# Reshaping a minibinder against a DUF7522 family protein

A proline, its side chain closed into a rigid ring, sits in a helix near the strands of our target, a DUF7522 family protein from Haladaptataceae. We follow an 84-residue minibinder through a series of swaps, each made on the best design so far, called the baseline. All structures and outcomes are computed rather than measured, with each effect drawn from a comparison of predicted interfaces.

Target sequence: MRERVNRLADELKTELGDDIHGVFYGDFVHADYSVSYLHEGVQESFTPAEIRTLVDVVVDEQIVPHDHDELTHLLGDLDFTIRSFENSTHFLVWNSMENEGVFVGTSSDPTCFTPTVAALHSLVLHD

Starting binder: SEENRRRIRRIRSQVKFYLEVRANGFPDQFDEFMDFADRFLEGIDEGDVEELEDLVEEAGGFEASEEVQDFLREKVEEVRELLN

The predicted pose of the binder on its target:
Amino acid sequence: MRERVNRLADELKTELGDDIHGVFYGDFVHADYSVSYLHEGVQESFTPAEIRTLVDVVVDEQIVPHDHDELTHLLGDLDFTIRSFENSTHFLVWNSMENEGVFVGTSSDPTCFTPTVAALHSLVLHD
Amino acid sequence: SEENRRRIRRIRSQVKFYLEVRANGFPDQFDEFMDFADRFLEGIDEGDVEELEDLVEEAGGFEASEEVQDFLREKVEEVRELLN
Repeated sequence: MRERVNRLADELKTELGDDIHGVFYGDFVHADYSVSYLHEGVQESFTPAEIRTLVDVVVDEQIVPHDHDELTHLLGDLDFTIRSFENSTHFLVWNSMENEGVFVGTSSDPTCFTPTVAALHSLVLHD
Repeated sequence: SEENRRRIRRIRSQVKFYLEVRANGFPDQFDEFMDFADRFLEGIDEGDVEELEDLVEEAGGFEASEEVQDFLREKVEEVRELLN
């Protein structure tokens, strides 16, 4: 997990430059997750406690949709979710069976969508 | 006690996250921070308060060392109280 996520973070740094804000991975349900990457600007703007609070809140709202049995029966597993805010876009890949996932934060620039989705999709397909 | 073990695991998670954020904020010392984090977390897992106190002193070598040491010192005290 760690090596694959670190390679994903390196890829996104190359493709997105300063538009990649952070990459986190692990068990977001139990708040036992790691930091793969944080942009300098995020660290200048927020304390570690504020960053943890932000990630916990945003991820918690995105995990709930992965537990819809009826949709999973009809459409298959939910691969990932995207929430775009005025100032940032948040991508989550979540495996509810293993309680593990990857969270990526980018700027709100729509040019971030394709590279980020492609990188996350490649991560999911590796299994 | 089971409650104390749960509280120590929460402290462990807070320390892990804090040190990982700092490692990303001081990339010239990234490997040093990550190696230090592994050793500190192992000390928490073993309940070795003396080793944790020694590690707090060792943290004096990092950028922003005063802030790091203050945070870690506080967490070591919390662990010590839960271990008695």

## Candidate 1: Ser13→Ala + Lys16→Met

Both swaps lie in the binder's first helix, whose contacts are unknown because the starting design has no reliable placement on the target. The variant is predicted to bind less strongly. It cannot be placed either, so no contact explains the loss, and the baseline stays.

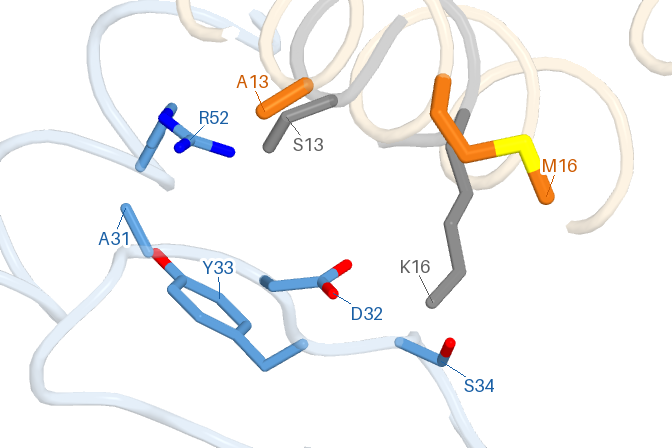
Ser13→Ala + Lys16→Met, with old side chains in gray, new ones in orange and target residues, including Asp32, Tyr33 and Arg52, in blue. Here and below, any dashes link polar atoms that lie close in one sampled model; the discussion ignores those that don't recur across predictions.

## Candidate 2: Val21→Ala

Val21→Ala trims another first-helix residue with no known partners. It is worth a look because removing two methyl groups barely moves predicted binding. The binder's position remains uncertain, and the swap is set aside.

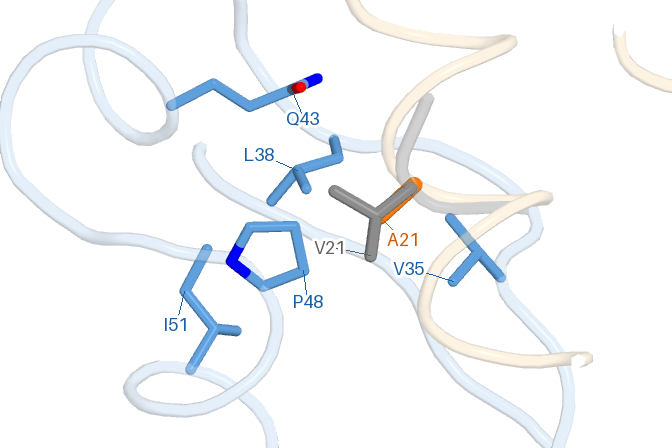
Val21→Ala near target Val35, Leu38 and Pro48.

## Candidate 3: Asn24→Tyr

Asn24→Tyr puts an aromatic ring in place of a small amide, again without established contacts. There is reason to expect that it makes binding stronger. The binder now settles into a defined position, with Tyr24 against target Val35, Tyr37 and Leu38 and hydrogen-bonded to the backbone of target Ser36. The ring likely anchors the helix by covering nonpolar strand surface. This becomes the baseline.

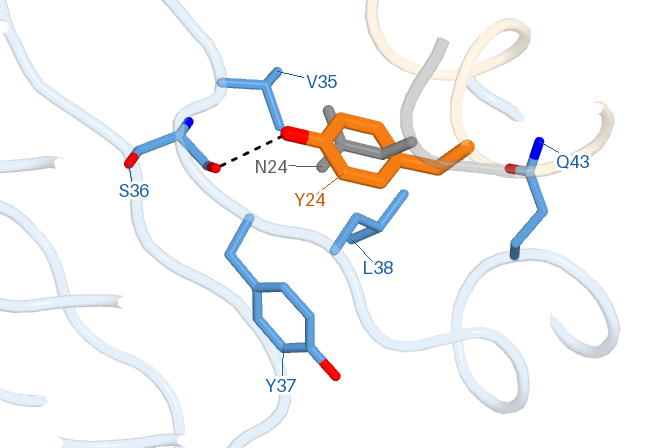
Asn24→Tyr beside target Val35, Ser36, Tyr37 and Leu38.

## Candidate 4: Val21→Ile

Binder Val21 rests against target Leu38 and Pro48. If isoleucine is introduced here, binding is predicted to weaken. The placement becomes uncertain, perhaps because there is no room for an extra carbon. Valine stays.

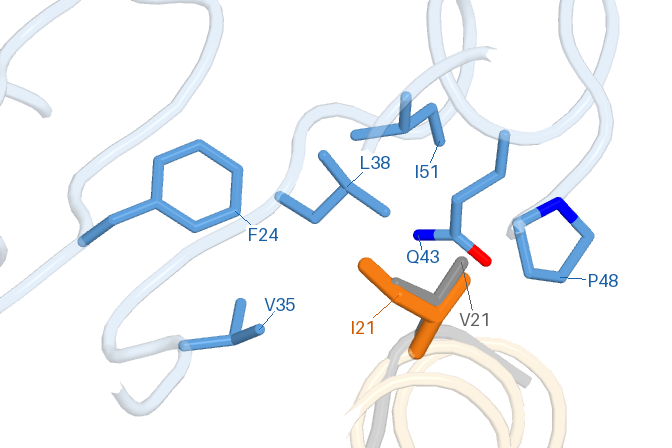
Val21→Ile among target Val35, Leu38, Pro48 and Ile51.

## Candidate 5: Glu20→Tyr

Binder Glu20 lies against target Ser34 and Val35 and hydrogen-bonds to the latter's backbone. With tyrosine in place, the modelled binder appears to fall far short of the baseline. No reliable complex emerges, suggesting that a bulky ring cannot reproduce glutamate's fit along the strand. The swap is dropped.

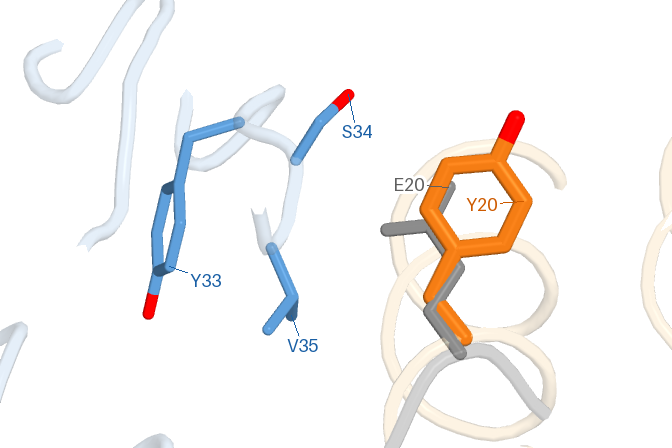
Glu20→Tyr beside target Tyr33, Ser34 and Val35.

## Candidate 6: Lys16→Arg + Glu20→Ala

Binder Lys16 hydrogen-bonds to target Ser34 and the backbone of Tyr33, while binder Glu20 holds the same strand at Val35. Carrying both swaps, the binder is impaired in predicted binding and loses its defined position. Disturbed hydrogen bonding is a plausible cause, though neither swap can be blamed alone. Neither is kept.

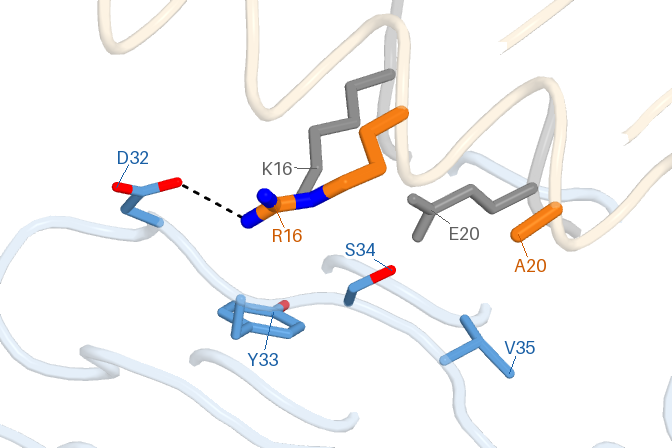
Lys16→Arg + Glu20→Ala along target residues Asp32 to Val35.

## Candidate 7: Tyr18→Asp

Binder Tyr18 leans on target Pro48. The Tyr18→Asp variant is predicted to bind more strongly, and it becomes the baseline. Aspartate still touches the proline. Elsewhere, binder Lys16 gains a salt bridge to target Asp32 and loses its hydrogen bond to the Tyr33 backbone, while binder Ser13 loses one to target Arg52. The benefit may therefore be indirect, arising from the new charge pair.

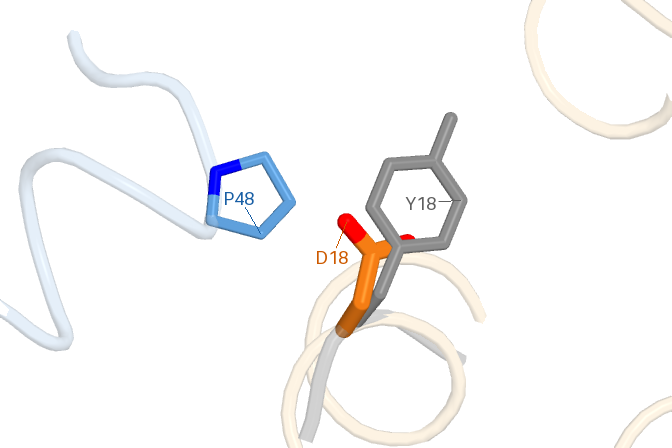
Tyr18→Asp next to target Pro48.

## Candidate 8: Ser13→Ala + Gln14→Glu

Binder Ser13 has a backbone hydrogen bond with target Arg52, which binder Gln14 only grazes. The pair of swaps merits a look because it improves predicted binding. Ala13 now sits against target Asp32, and Glu14 still just brushes the arginine. Alanine's preference for helices or glutamate's attraction to a positive charge could help, but their effects are not separated. Both carry forward.

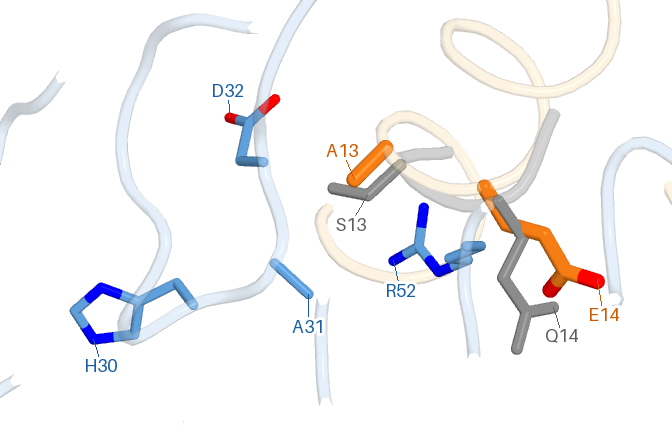
Ser13→Ala + Gln14→Glu near target Ala31, Asp32 and Arg52.

## Candidate 9: Phe17→Met + Tyr24→Asn

Binder Phe17 nestles among target Phe24, Tyr33, Val35, Ile51 and Arg52, and binder Tyr24 covers target Val35 to Leu38. There is reason to expect that these swaps make binding much weaker. The binder can no longer be placed. Undoing the earlier tyrosine gain might explain this alone, so methionine's share is unknown. Both rings stay.

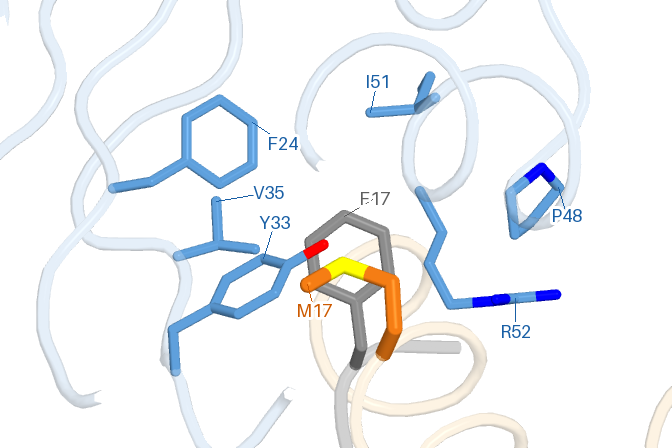
Phe17→Met among target Phe24, Tyr33, Val35, Ile51 and Arg52.

## Candidate 10: Glu20→Arg

Glu20→Arg reverses the charge lying against target Ser34 and Val35. If it is introduced, binding is expected to weaken sharply. Arginine still touches Val35 and hydrogen-bonds to its backbone, but loses Ser34. That bond alone seems insufficient, and glutamate's size or charge may also matter. The baseline stands.

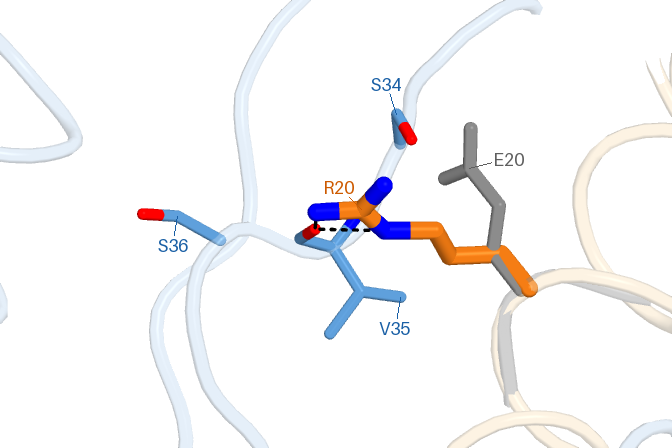
Glu20→Arg beside target Ser34, Val35 and Ser36.

## Candidate 11: Val21→Lys

Val21→Lys brings a charge to where valine meets target Leu38 and Pro48. With it in place, the binder is predicted to trail the baseline badly. No dependable pose remains, likely because lysine is too long and polar for this snug, nonpolar spot. It is discarded.

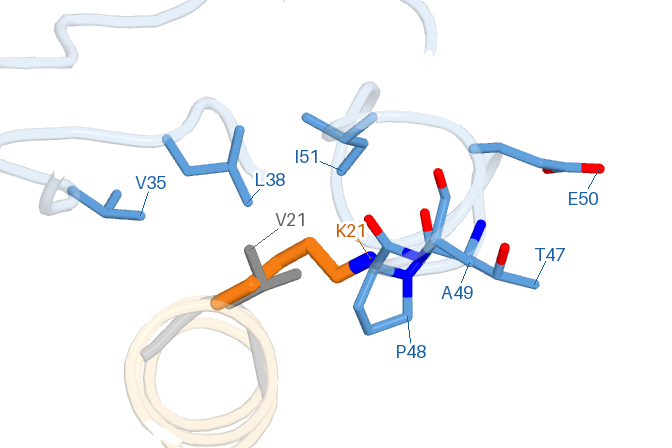
The Val21→Lys variant laid onto the earlier design's pose, near target Leu38, Pro48 and Ile51.

## Candidate 12: Glu20→Leu

Glu20→Leu places a branched hydrocarbon where glutamate meets target Ser34 and Val35. Carrying it, the binder is greatly impaired in computed binding, and its position is unresolved. Leucine's side chain cannot hydrogen-bond, so similar bulk is apparently not enough. Glutamate stays.

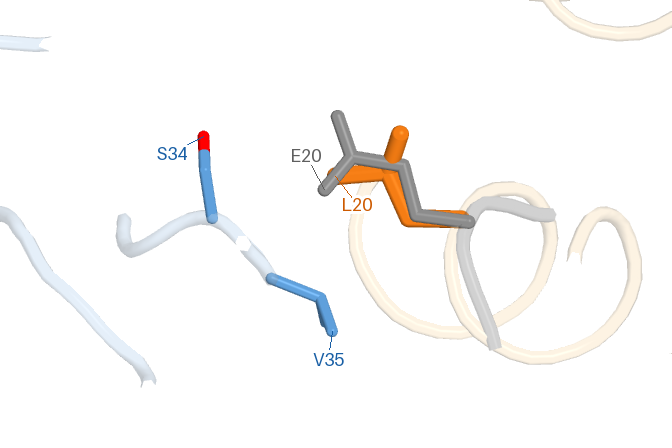
Glu20→Leu beside target Ser34 and Val35.

## Candidate 13: Val21→Ala + Asp28→Gly

Binder Val21 touches target Leu38 and Pro48, whereas Asp28, in a binder loop, has no lasting target partner. The double variant is expected to bind more strongly, and it becomes the baseline. Ala21 keeps only the proline contact, and Gly28 gains none. Binder Lys16 now also presses against target Asp32 and Tyr33, and binder Phe17 reaches Pro48.

A smaller residue may let the helix sit closer, although glycine could contribute by relaxing the loop. Alanine alone made little difference in candidate 2, but that binder had no defined interface to refine.

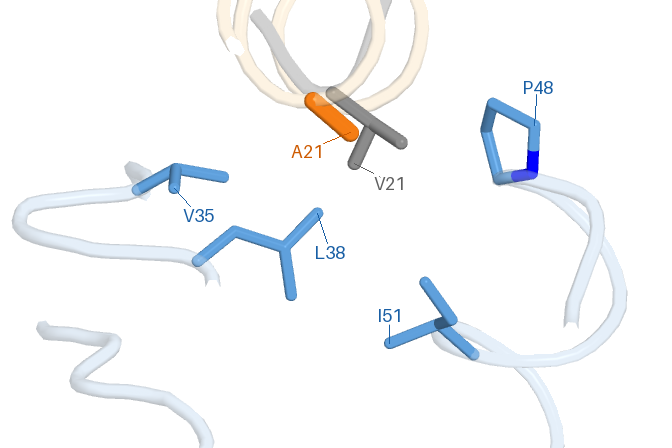
Val21→Ala among target Val35, Leu38, Pro48 and Ile51.

## Candidate 14: Glu14→Gln

Glu14→Gln neutralizes a residue that only brushes target Arg52. This reversal is instructive because it leaves predicted binding about level. Glutamine makes fuller contact with the arginine but is not adopted. The charge seems dispensable, which points to Ala13 as the likelier contributor in candidate 8.

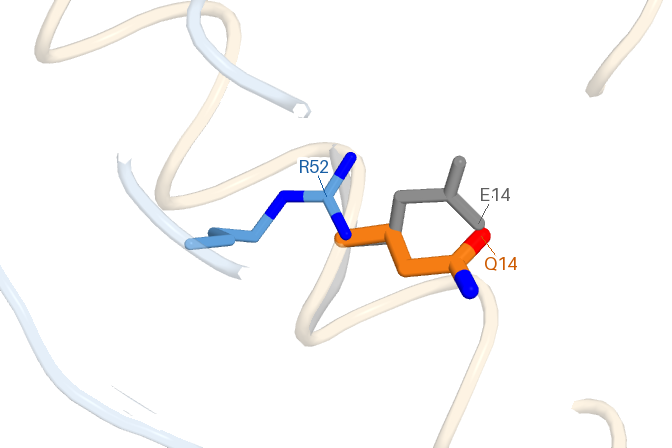
Glu14→Gln next to target Arg52.

## Candidate 15: Asp18→Lys + Glu20→Leu

Binder Asp18 touches target Pro48, and binder Glu20 meets target Ser34 and Val35. We can expect these swaps to make binding far weaker. The complex becomes uncertain, and both are dropped. Leucine was already very costly alone, so this says little about lysine.

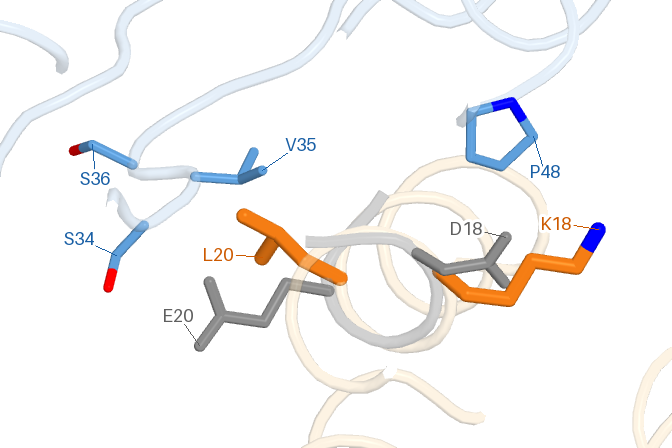
The Asp18→Lys + Glu20→Leu variant laid onto the earlier design's pose, near target Ser34, Val35 and Pro48.

## Candidate 16: Ala37→Lys

Ala37, in the binder's second helix, makes no persistent target contact. If lysine is introduced, predicted binding stays about the same. Lysine finds no partner either, which probably explains the small effect. Binder Glu14 gains packing against target Arg52, while binder Lys16 loses its packing against target Asp32 and Tyr33. Alanine stays.

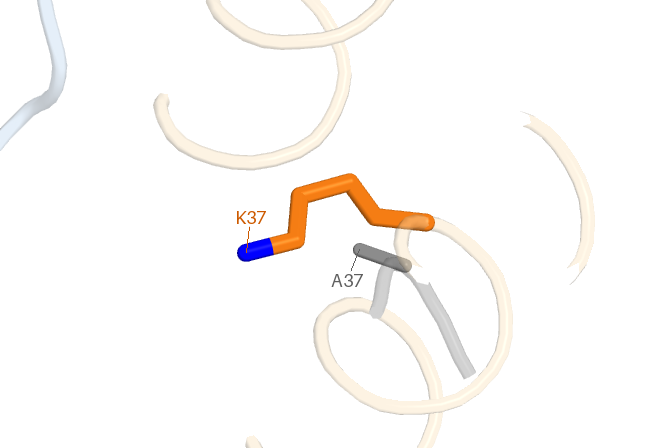
Ala37→Lys, with no target residue near enough to draw.

## Candidate 17: Phe26→Tyr + Glu46→Asn

Neither Phe26, in a binder loop, nor Glu46, in its second helix, steadily engages the target. With both swaps in place, the modelled binder appears to underperform the baseline. The new residues also lack stable target partners, so contacts do not explain the loss. Neither is kept.

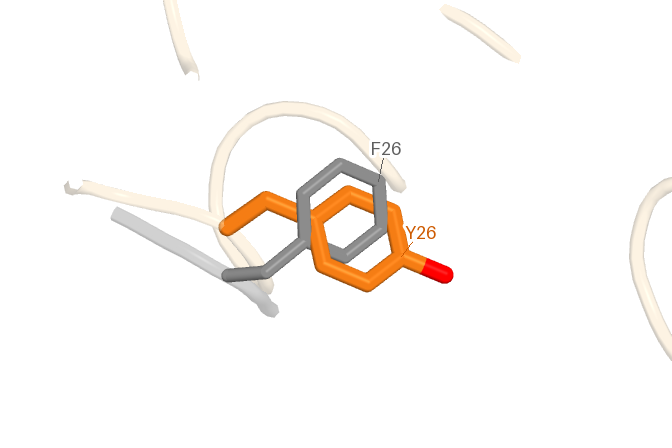
Phe26→Tyr, with no target residue close enough to show.

## What the target wants

The best design is candidate 13, predicted to bind far better than the start. It carries Ser13→Ala + Gln14→Glu + Tyr18→Asp + Val21→Ala + Asn24→Tyr + Asp28→Gly.

Final binder: SEENRRRIRRIRAEVKFDLEARAYGFPGQFDEFMDFADRFLEGIDEGDVEELEDLVEEAGGFEASEEVQDFLREKVEEVRELLN

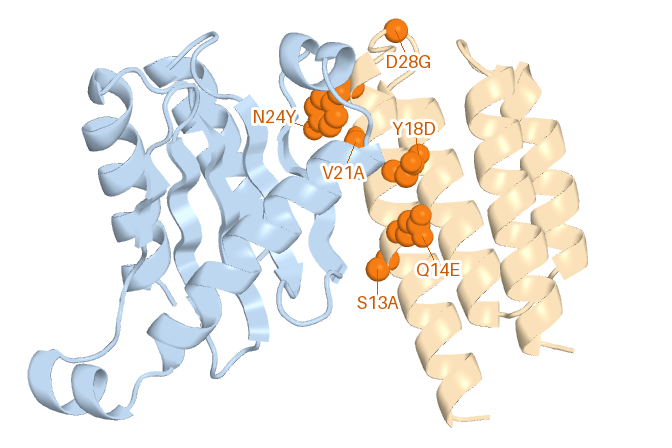
The whole final complex, with the target in pale blue, the binder in pale orange and side chains that differ from the start as orange spheres.

The predictions favor one binder helix spanning the target's strands and the helix bearing Pro48. Aromatic rings carry much of the packing: binder Phe17 reaches both regions, while binder Tyr24 covers target Val35, Tyr37 and Leu38 and hydrogen-bonds to the Ser36 backbone. Between them, position 20 favors glutamate over every replacement tried.

Around this core, the favored binder has Lys16 paired with target Asp32, alanine nearby at 13, aspartate rather than tyrosine at 18, and a small nonpolar residue at 21. The last two join binder Arg22 against the target's proline. Position 14 accepts glutamate or glutamine. The predictions argue against enlarging or charging position 21, putting an aromatic, aliphatic or positive side chain at 20, and giving up the pair of rings at 17 and 24.